The target was a UPF0033 domain-containing protein: MATQILDCIGLKCPQPSLKVTILAAKMKPGDVLEVVADCATFEKDIREWCGRAKKTLLWVREEGAKTKRIQIKF

The starting design was an antibody Fv: VH: QVQLVQSGAEVKKPGASVKVSCKGSGYTFENYTMHWVRQAPGQRLEWIGEIIPLLANTKYNQKFKGRVTLTVDISASTAYMELSSLRSEDTAVYYCARRDPYIGLPIWGQGTLVTVSS VL: DVVMTQSPLSLPVTPGEPASISCRSSQSLRGSKNTYLLNWYLQKPGQSPQLLIYGGSNRFSGVPDRFSGSGSGTDFTLKISRVEAEDVGVYYCMQNSELPYTFGQGTKVEIK

Folding the sequences together gives this model.
């Protein structure tokens, strides 16, 4: 089990969820991915992605004015 | 240990191009944005641009409009900065720096001196 | 672009004494609650910049506790409580509130 960080600051939504989709092929069960982004629908897009992929959204934390940090358990 | 290792010094004539490489190790290369910064002799540090791997999104300092191109080769864990139409005022040390989203720019390469002289 | 202004530009110091460097931004660097998007770097002769302080006041890993950062809004200060010989070099502030990231002019700290 390992935690990886994915920096999506500066991307337009839904590009963070696209990067998560690409990276998901390399994730092992029990791995944790921490995604950081600042676009308006980031949290919504990741929640929808987790629903489709059947992965657990562990938490969402606000960082700065627009920036959010989200952990996903694979 | 996270490490950024840059290509060696270059000497160029005005009007030429230069391509500097920056190889990352000790981390998942495609997960982090790479920034480029330069420092001319006796001058302050100057931000050049950033590239976000996987999607290859770039943003450039407008001072370099049309002259700088940032690329990555994810399979080689290497970022590249190409600067064209070189002028003597482009003589500088060029740095790559990895962004950490919580900290800014904590990890820098050793620098690459580019000298432009006729 | 956000303009960053440092003072002094040259700071001769006696080892063991405190030193203070100020940095002012042309606009607020306020981030989230009680954070400021302002970093301090030391560039020793012949080396790449090394991060000292991020977020206005947080010491980066491995940085001695004699370095401290403070300030708010547009006015920021780096303090060295007791200057040591290895602290010589050029200190830069950098804002990372917006692109392009911009740096101060630098403050050259040297032993007198």
């Amino acid at each position: 089990m390992a935690t990886q960080i994915l920096d999506c600051i500066g991307l337009k939504c839904p590009q963070p969820s696209l990067k998560v989709t690409i990276l998901a092929a390399k994730m092992k069960p029990g791995d944790v991915l921490e995604v950081v982004a600042d676009c308006a629908t980031f949290e919504k897009d990741i929640r929808e992605w987790c629903g489709r992929a059947k992965k657990t959204l562990l938490w969402v934390r606000e960082e700065g004015a627009k920036t959010k940090r989200i952990q996903i358990k694979f | 240990q996270v490490q950024l290792v840059q290509s060696g010094a270059e000497v160029k004539k005005p009007g030429a191009s230069v391509k500097v490489s920056c190889k990352g190790s000790g981390y998942t290369f495609e997960n982090y944005t790479m920034h480029w910064v330069r420092q001319a002799p006796g001058q302050r540090l100057e931000w050049i641009g950033e590239i976000i791997p996987l999607l290859a999104n770039t943003k450039y300092n407008q001072k370099f409009k049309g002259r700088v191109t940032l690329t990555v080769d994810i399979s080689a864990s290497t970022a590249y900065m190409e600067l064209s139409s070189l002028r003597s005022e482009d003589t500088a040390v060029y740095y790559c720096a990895r962004r950490d989203p919580y900290i800014g720019l904590p990890i820098w390469g050793q620098g690459t001196l580019v000298t432009v002289s006729s | 672009d956000v303009v960053m202004t440092q003072s002094p530009l040259s700071l001769p110091v006696t080892p063991g004494e405190p030193a203070s460097i100020s940095c002012r931004s042309s606009q607020s660097l306020r981030g989230s609650k009680n954070t400021y998007l302002l970093n301090w770097y030391l560039q020793k002769p012949g080396q790449s910049p090394q991060l000292l302080i991020y977020g206005g006041s947080n010491r980066f890993s491995g940085v001695p506790d004699r370095f401290s950062g403070s300030g708010s809004g547009t006015d920021f200060t780096l303090k060295i409580s007791r200057v040591e010989a290895e602290d010589v070099g050029v200190y830069y502030c950098m804002q990372n509130s917006e692109l392009p990231y911009t740096f101060g002019q630098g403050t050259k700290v040297e032993i007198k």

Numbering is sequential along each chain, and binder residues are marked VH or VL. All structures and binding effects were computed, not measured.

VH made most of the starting interface. Its CDR-H1 lay along the target strand from Gln4 to Asp7, CDR-H2 covered Leu11 and the helix bearing Lys19, and CDR-H3 reached Asp7, Ile9, Val36 and Arg69. VL met target Gly64 through CDR-L1.

## Design 1: VH P101E

VH Pro101, in CDR-H3, rested against target Ile5, Asp7 and Val36. The predicted outcome for P101E was a large loss of affinity. No reliable pose emerged, but glutamate would plausibly be unwelcome between hydrophobic side chains and an aspartate.

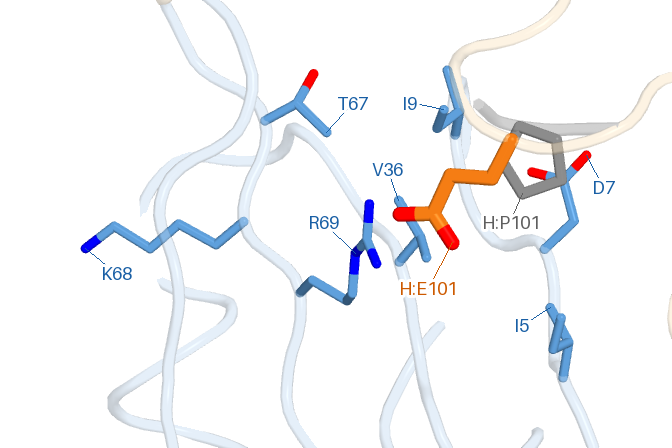
VH P101E overlaid on the parent pose near target Ile5, Asp7 and Val36, with the old side chain gray, the new orange and target residues blue. In every panel, a dashed line is a polar contact in that particular model; the text follows the consensus of the predictions, so the two can differ.

## Design 2: VH R99K

VH Arg99, in CDR-H3, formed a salt bridge with target Asp7, lay against Ile9 and hydrogen-bonded to its backbone. In silico, R99K sharply lowered affinity. The variant could not be placed with confidence. Lysine kept the charge, suggesting that arginine's branched guanidinium group was needed to engage both partners.

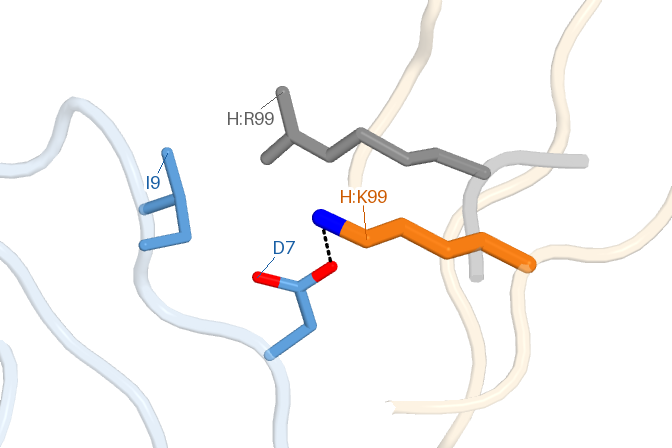
VH R99K beside target Asp7 and Ile9.

## Design 3: VL S32N

VL Ser32, in CDR-L1, touched target Gly64 and hydrogen-bonded to its backbone. S32N was modelled as a worse binder. Its pose was uncertain, though the longer amide may have fitted poorly where a hydroxyl had sat.

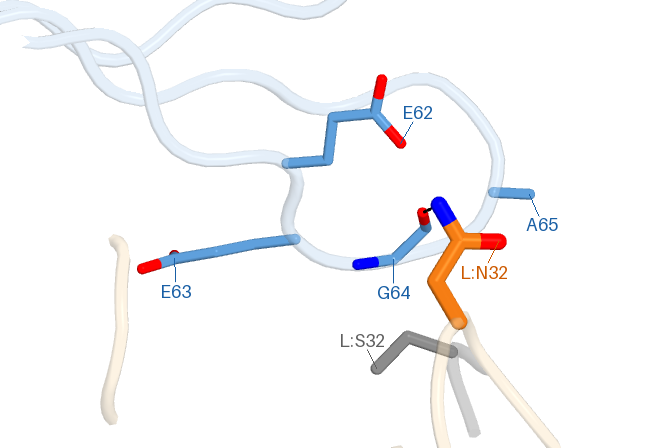
VL S32N near target Glu63, Gly64 and Ala65.

## Design 4: VH P53K

The backbone of VH Pro53, in CDR-H2, hydrogen-bonded to target Lys19. For P53K, the prediction was a large loss of affinity. No dependable structure resulted. Losing proline may have loosened the loop, or the added charge may have repelled target Lys19.

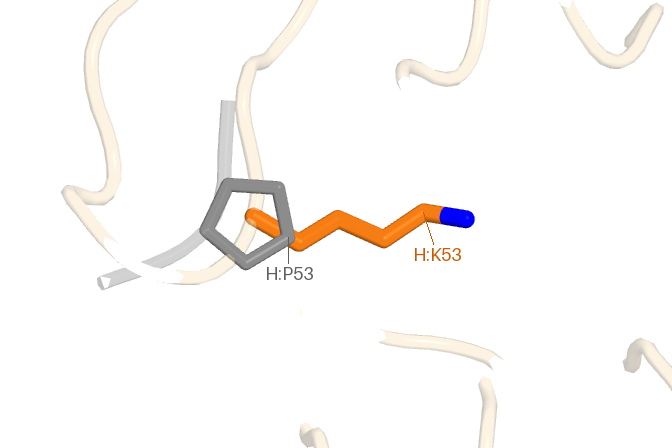
VH P53K, with no target residue close enough to draw.

## Design 5: VL G31H

VL Gly31, in CDR-L1, had no stable target contact. By computation, G31H raised affinity, and it entered the parent sequence. Histidine lay against target Glu63 and Gly64, hydrogen-bonded to the Glu63 backbone and made a main-chain hydrogen bond with Ala65. This apparently outweighed losses elsewhere: VH Pro53 released target Lys19, and VH Tyr102 released target Glu34 and Val36.

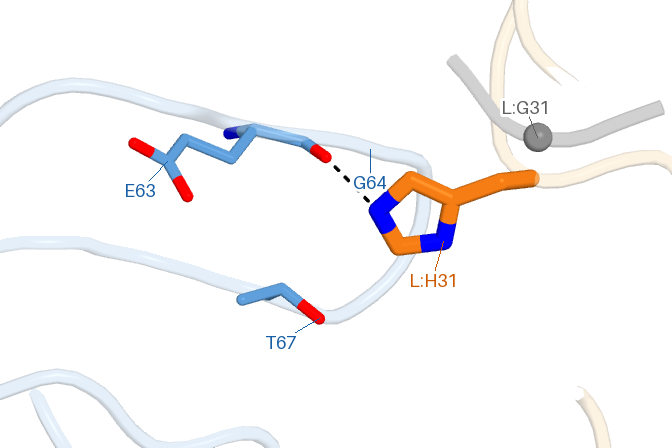
VL G31H beside target Glu63, Gly64 and Thr67.

## Design 6: VH E30Y/I52E/L54Q/R99E

VH Glu30 and Arg99 formed salt bridges with target Lys26 and Asp7, respectively. VH Ile52 touched target Leu11, and VH Leu54 touched target Lys19 and Ile22. Together, the substitutions gave a much worse predicted binder, with no trustworthy pose. Reversing the charge facing target Asp7 was a likely cause, although no substitution was isolated.

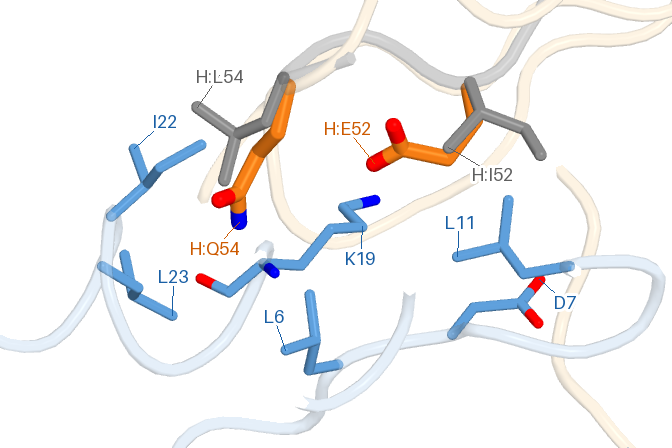
VH L54Q and I52E overlaid on the parent pose near target Leu11, Lys19 and Ile22.

## Design 7: VH I52D

VH Ile52, in CDR-H2, made a hydrophobic contact with target Leu11. The predicted outcome for I52D was a large gain of affinity, and it was carried forward. Aspartate settled against target Lys19 and formed a salt bridge. The benefit probably came from pairing a charge that isoleucine could not satisfy.

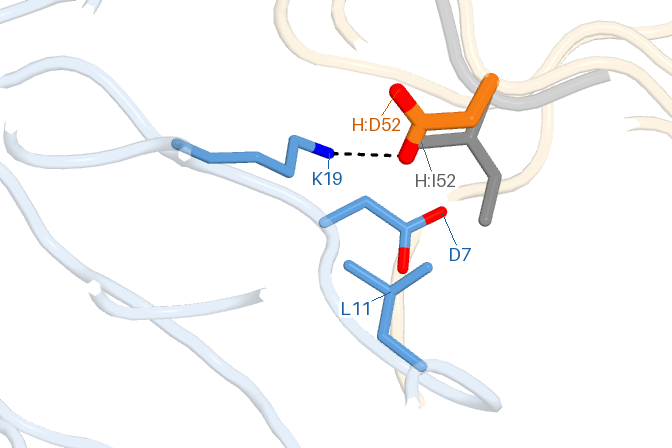
VH I52D among target Asp7, Leu11 and Lys19.

## Design 8: VL S97L

VL Ser97, in CDR-L3, made no persistent contact with the target. In silico, S97L lowered affinity. Leucine made none either, so the contacts did not explain the result.

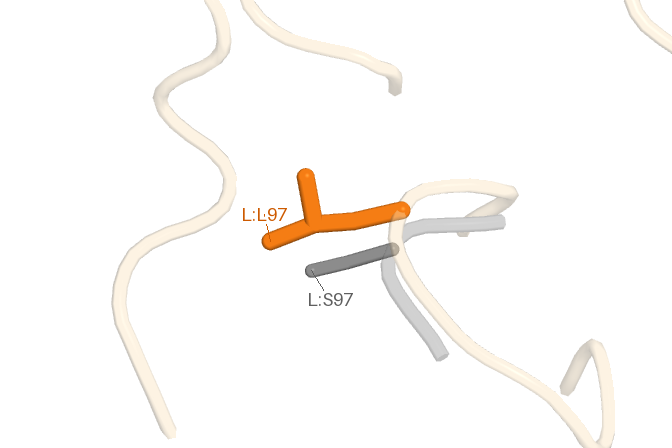
VL S97L, with no target residue within drawing range.

## Design 9: VH E30Q

VH Glu30, in CDR-H1, paired with the charge of target Lys26. E30Q brought essentially no change in predicted binding and was not kept. Glutamine only grazed target Leu23 and Lys26. The salt bridge seemed to contribute little, as is common when water competes for the charges.

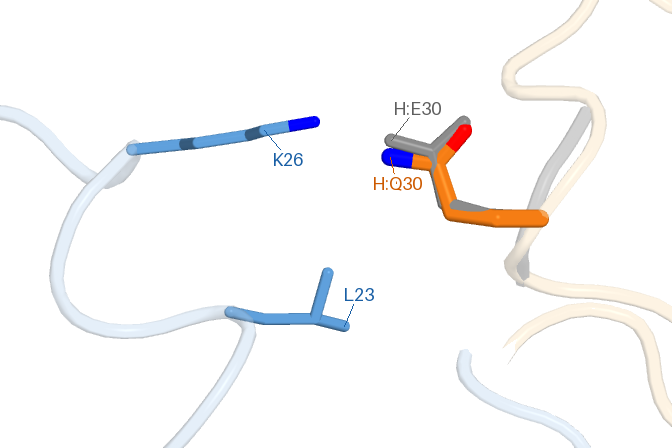
VH E30Q near target Leu23 and Lys26.

## Design 10: VH P101K

VH Pro101 still sat against target Ile5, Asp7 and Val36. For P101K, the computed outcome was a large loss of affinity. Lysine gained a backbone hydrogen bond to target Asp7 but left Ile5 and brought positive charge close to Arg69. Hydrogen bonds from VH Thr33 to target Asp7 and from VH Lys59 to target Gly10 disappeared. With either charge disfavored, this site probably needed proline's compact, neutral ring.

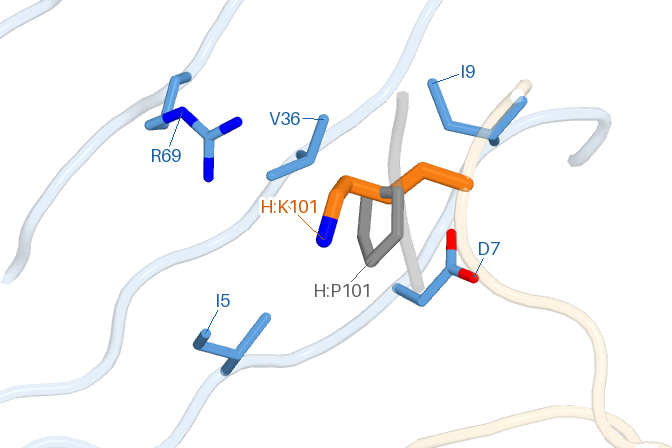
VH P101K among target Ile5, Asp7, Val36 and Arg69.

## Design 11: VH T28N

VH Thr28, in CDR-H1, scarcely reached target Gln4. In the model, T28N raised affinity, and it joined the parent sequence. Asparagine made fuller contact with target Gln4, while VH Thr33 gained a backbone hydrogen bond to target Asp7. The loop may have seated better along the strand.

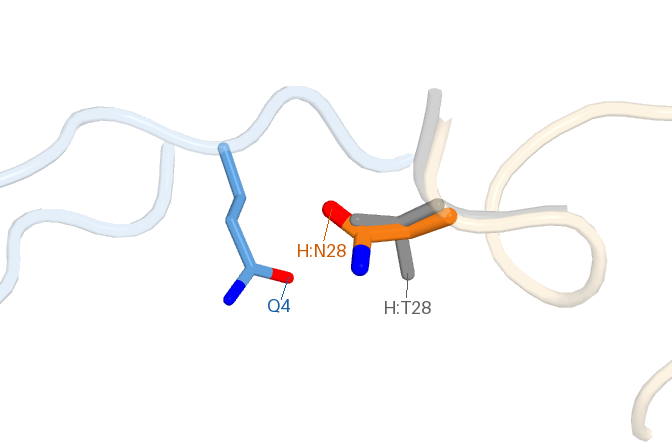
VH T28N beside target Gln4.

## Design 12: VH N57V/Y102G and VL H31G/L37R

VH Asn57 brushed target Leu11 and Gln15, and VH Tyr102 brushed target Glu63 and Arg69. VL His31 held target Glu63 through Ala65, while VL Leu37, also in CDR-L1, had no lasting contact. The combination was a better predicted binder and became the parent sequence.

VL Arg37 hydrogen-bonded to target Thr67 and the backbones of Glu63 and Gly64, while both new glycines made only faint contact. VH Val57 took over from VH Leu55 against target Leu11, and VH Pro101 added contacts with target Ile9 and Arg69. Arginine plausibly replaced the histidine's grip, but no single substitution could be credited.

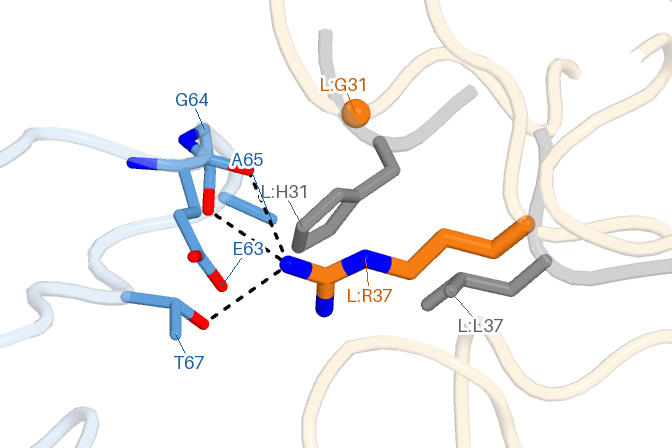
VL H31G/L37R beside target Glu63, Gly64, Ala65 and Thr67.

## Design 13: VL S32T

VL Ser32 now only skimmed target Glu63 and Gly64. In silico, S32T left affinity about the same, and serine stayed. Threonine pressed against target Glu63, but VL Arg37 lost its bond to target Gly64, perhaps an even trade.

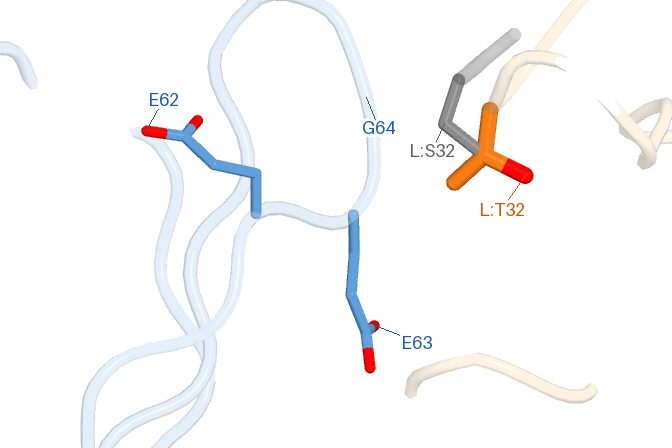
VL S32T near target Glu62, Glu63 and Gly64.

## Design 14: VL G31F

VL Gly31 lightly touched target Glu63, Gly64 and Ala65. G31F gave no appreciable change in modelled binding and was not adopted. The ring covered target Glu63, Gly64 and Thr67, but VL Arg37 lost its bonds to the target backbone. The two side chains may have competed for one patch.

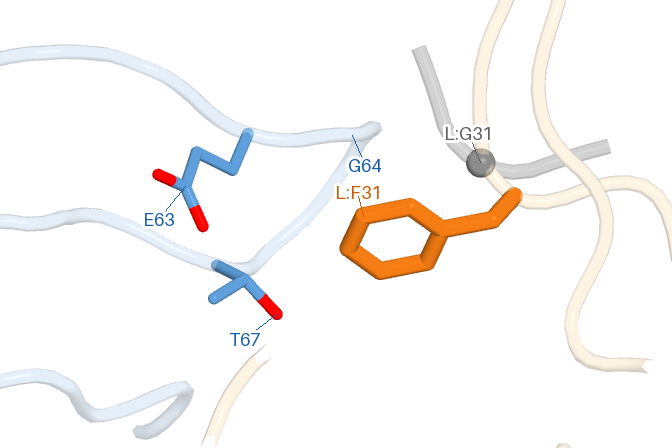
VL G31F beside target Glu63, Gly64 and Thr67.

## Design 15: VH D52I

VH Asp52 touched target Leu11 and held the salt bridge with Lys19. The predicted outcome for D52I was a large loss of affinity. Isoleucine retained only target Leu11, and VH Thr33 lost its backbone bond to target Asp7. This mirrored design 7, supporting the salt bridge as the reason aspartate was favored.

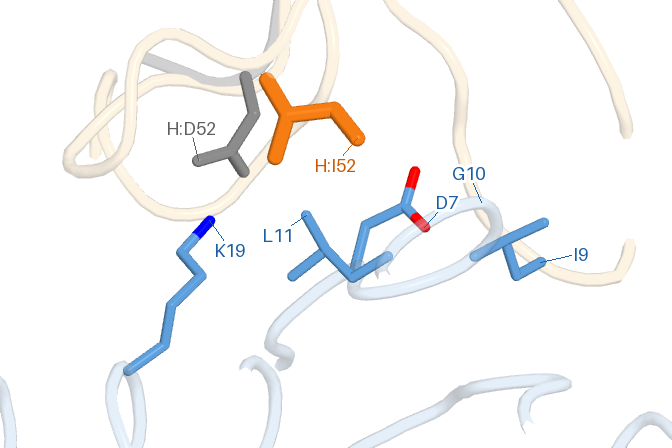
VH D52I among target Asp7, Leu11 and Lys19.

## Best design and target preferences

Design 12 ranked best, carrying VH T28N/I52D/N57V/Y102G and VL L37R. It was predicted to bind far better than the start, with a confidently modelled interface.

Its sequence was: VH: QVQLVQSGAEVKKPGASVKVSCKGSGYNFENYTMHWVRQAPGQRLEWIGEIDPLLAVTKYNQKFKGRVTLTVDISASTAYMELSSLRSEDTAVYYCARRDPGIGLPIWGQGTLVTVSS VL: DVVMTQSPLSLPVTPGEPASISCRSSQSLRGSKNTYRLNWYLQKPGQSPQLLIYGGSNRFSGVPDRFSGSGSGTDFTLKISRVEAEDVGVYYCMQNSELPYTFGQGTKVEIK

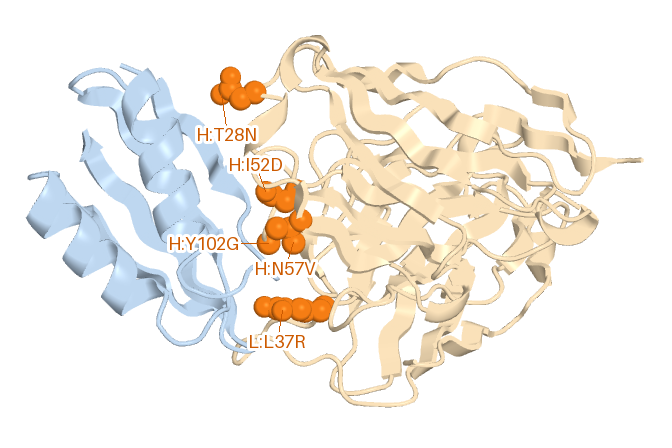
The final complex, with the target pale blue, the binder pale orange and side chains differing from the start as orange spheres.

The predictions favored a binder that paired the target's charges with Asp at VH 52 for Lys19 and Arg at VH 99 for Asp7, and that kept Pro at VH 101 against target Ile5 and Val36. Polar VH Asn28, Asn31 and Thr33 hydrogen-bonded along the target strand, while hydrophobic VH Leu54, Leu55 and Val57 covered the helix and Leu11, though of these only Asn28 was tested alone. The target backbone around Glu63 appeared to suit a hydrogen-bond donor from CDR-L1, either VL His31 or VL Arg37. With the arginine present, extra bulk nearby added nothing, and the charge at VH 30 seemed dispensable.

The predictions disfavored a charged residue at VH 101, lysine at VH 53 or 99, isoleucine at VH 52, asparagine at VL 32 and leucine at VL 97.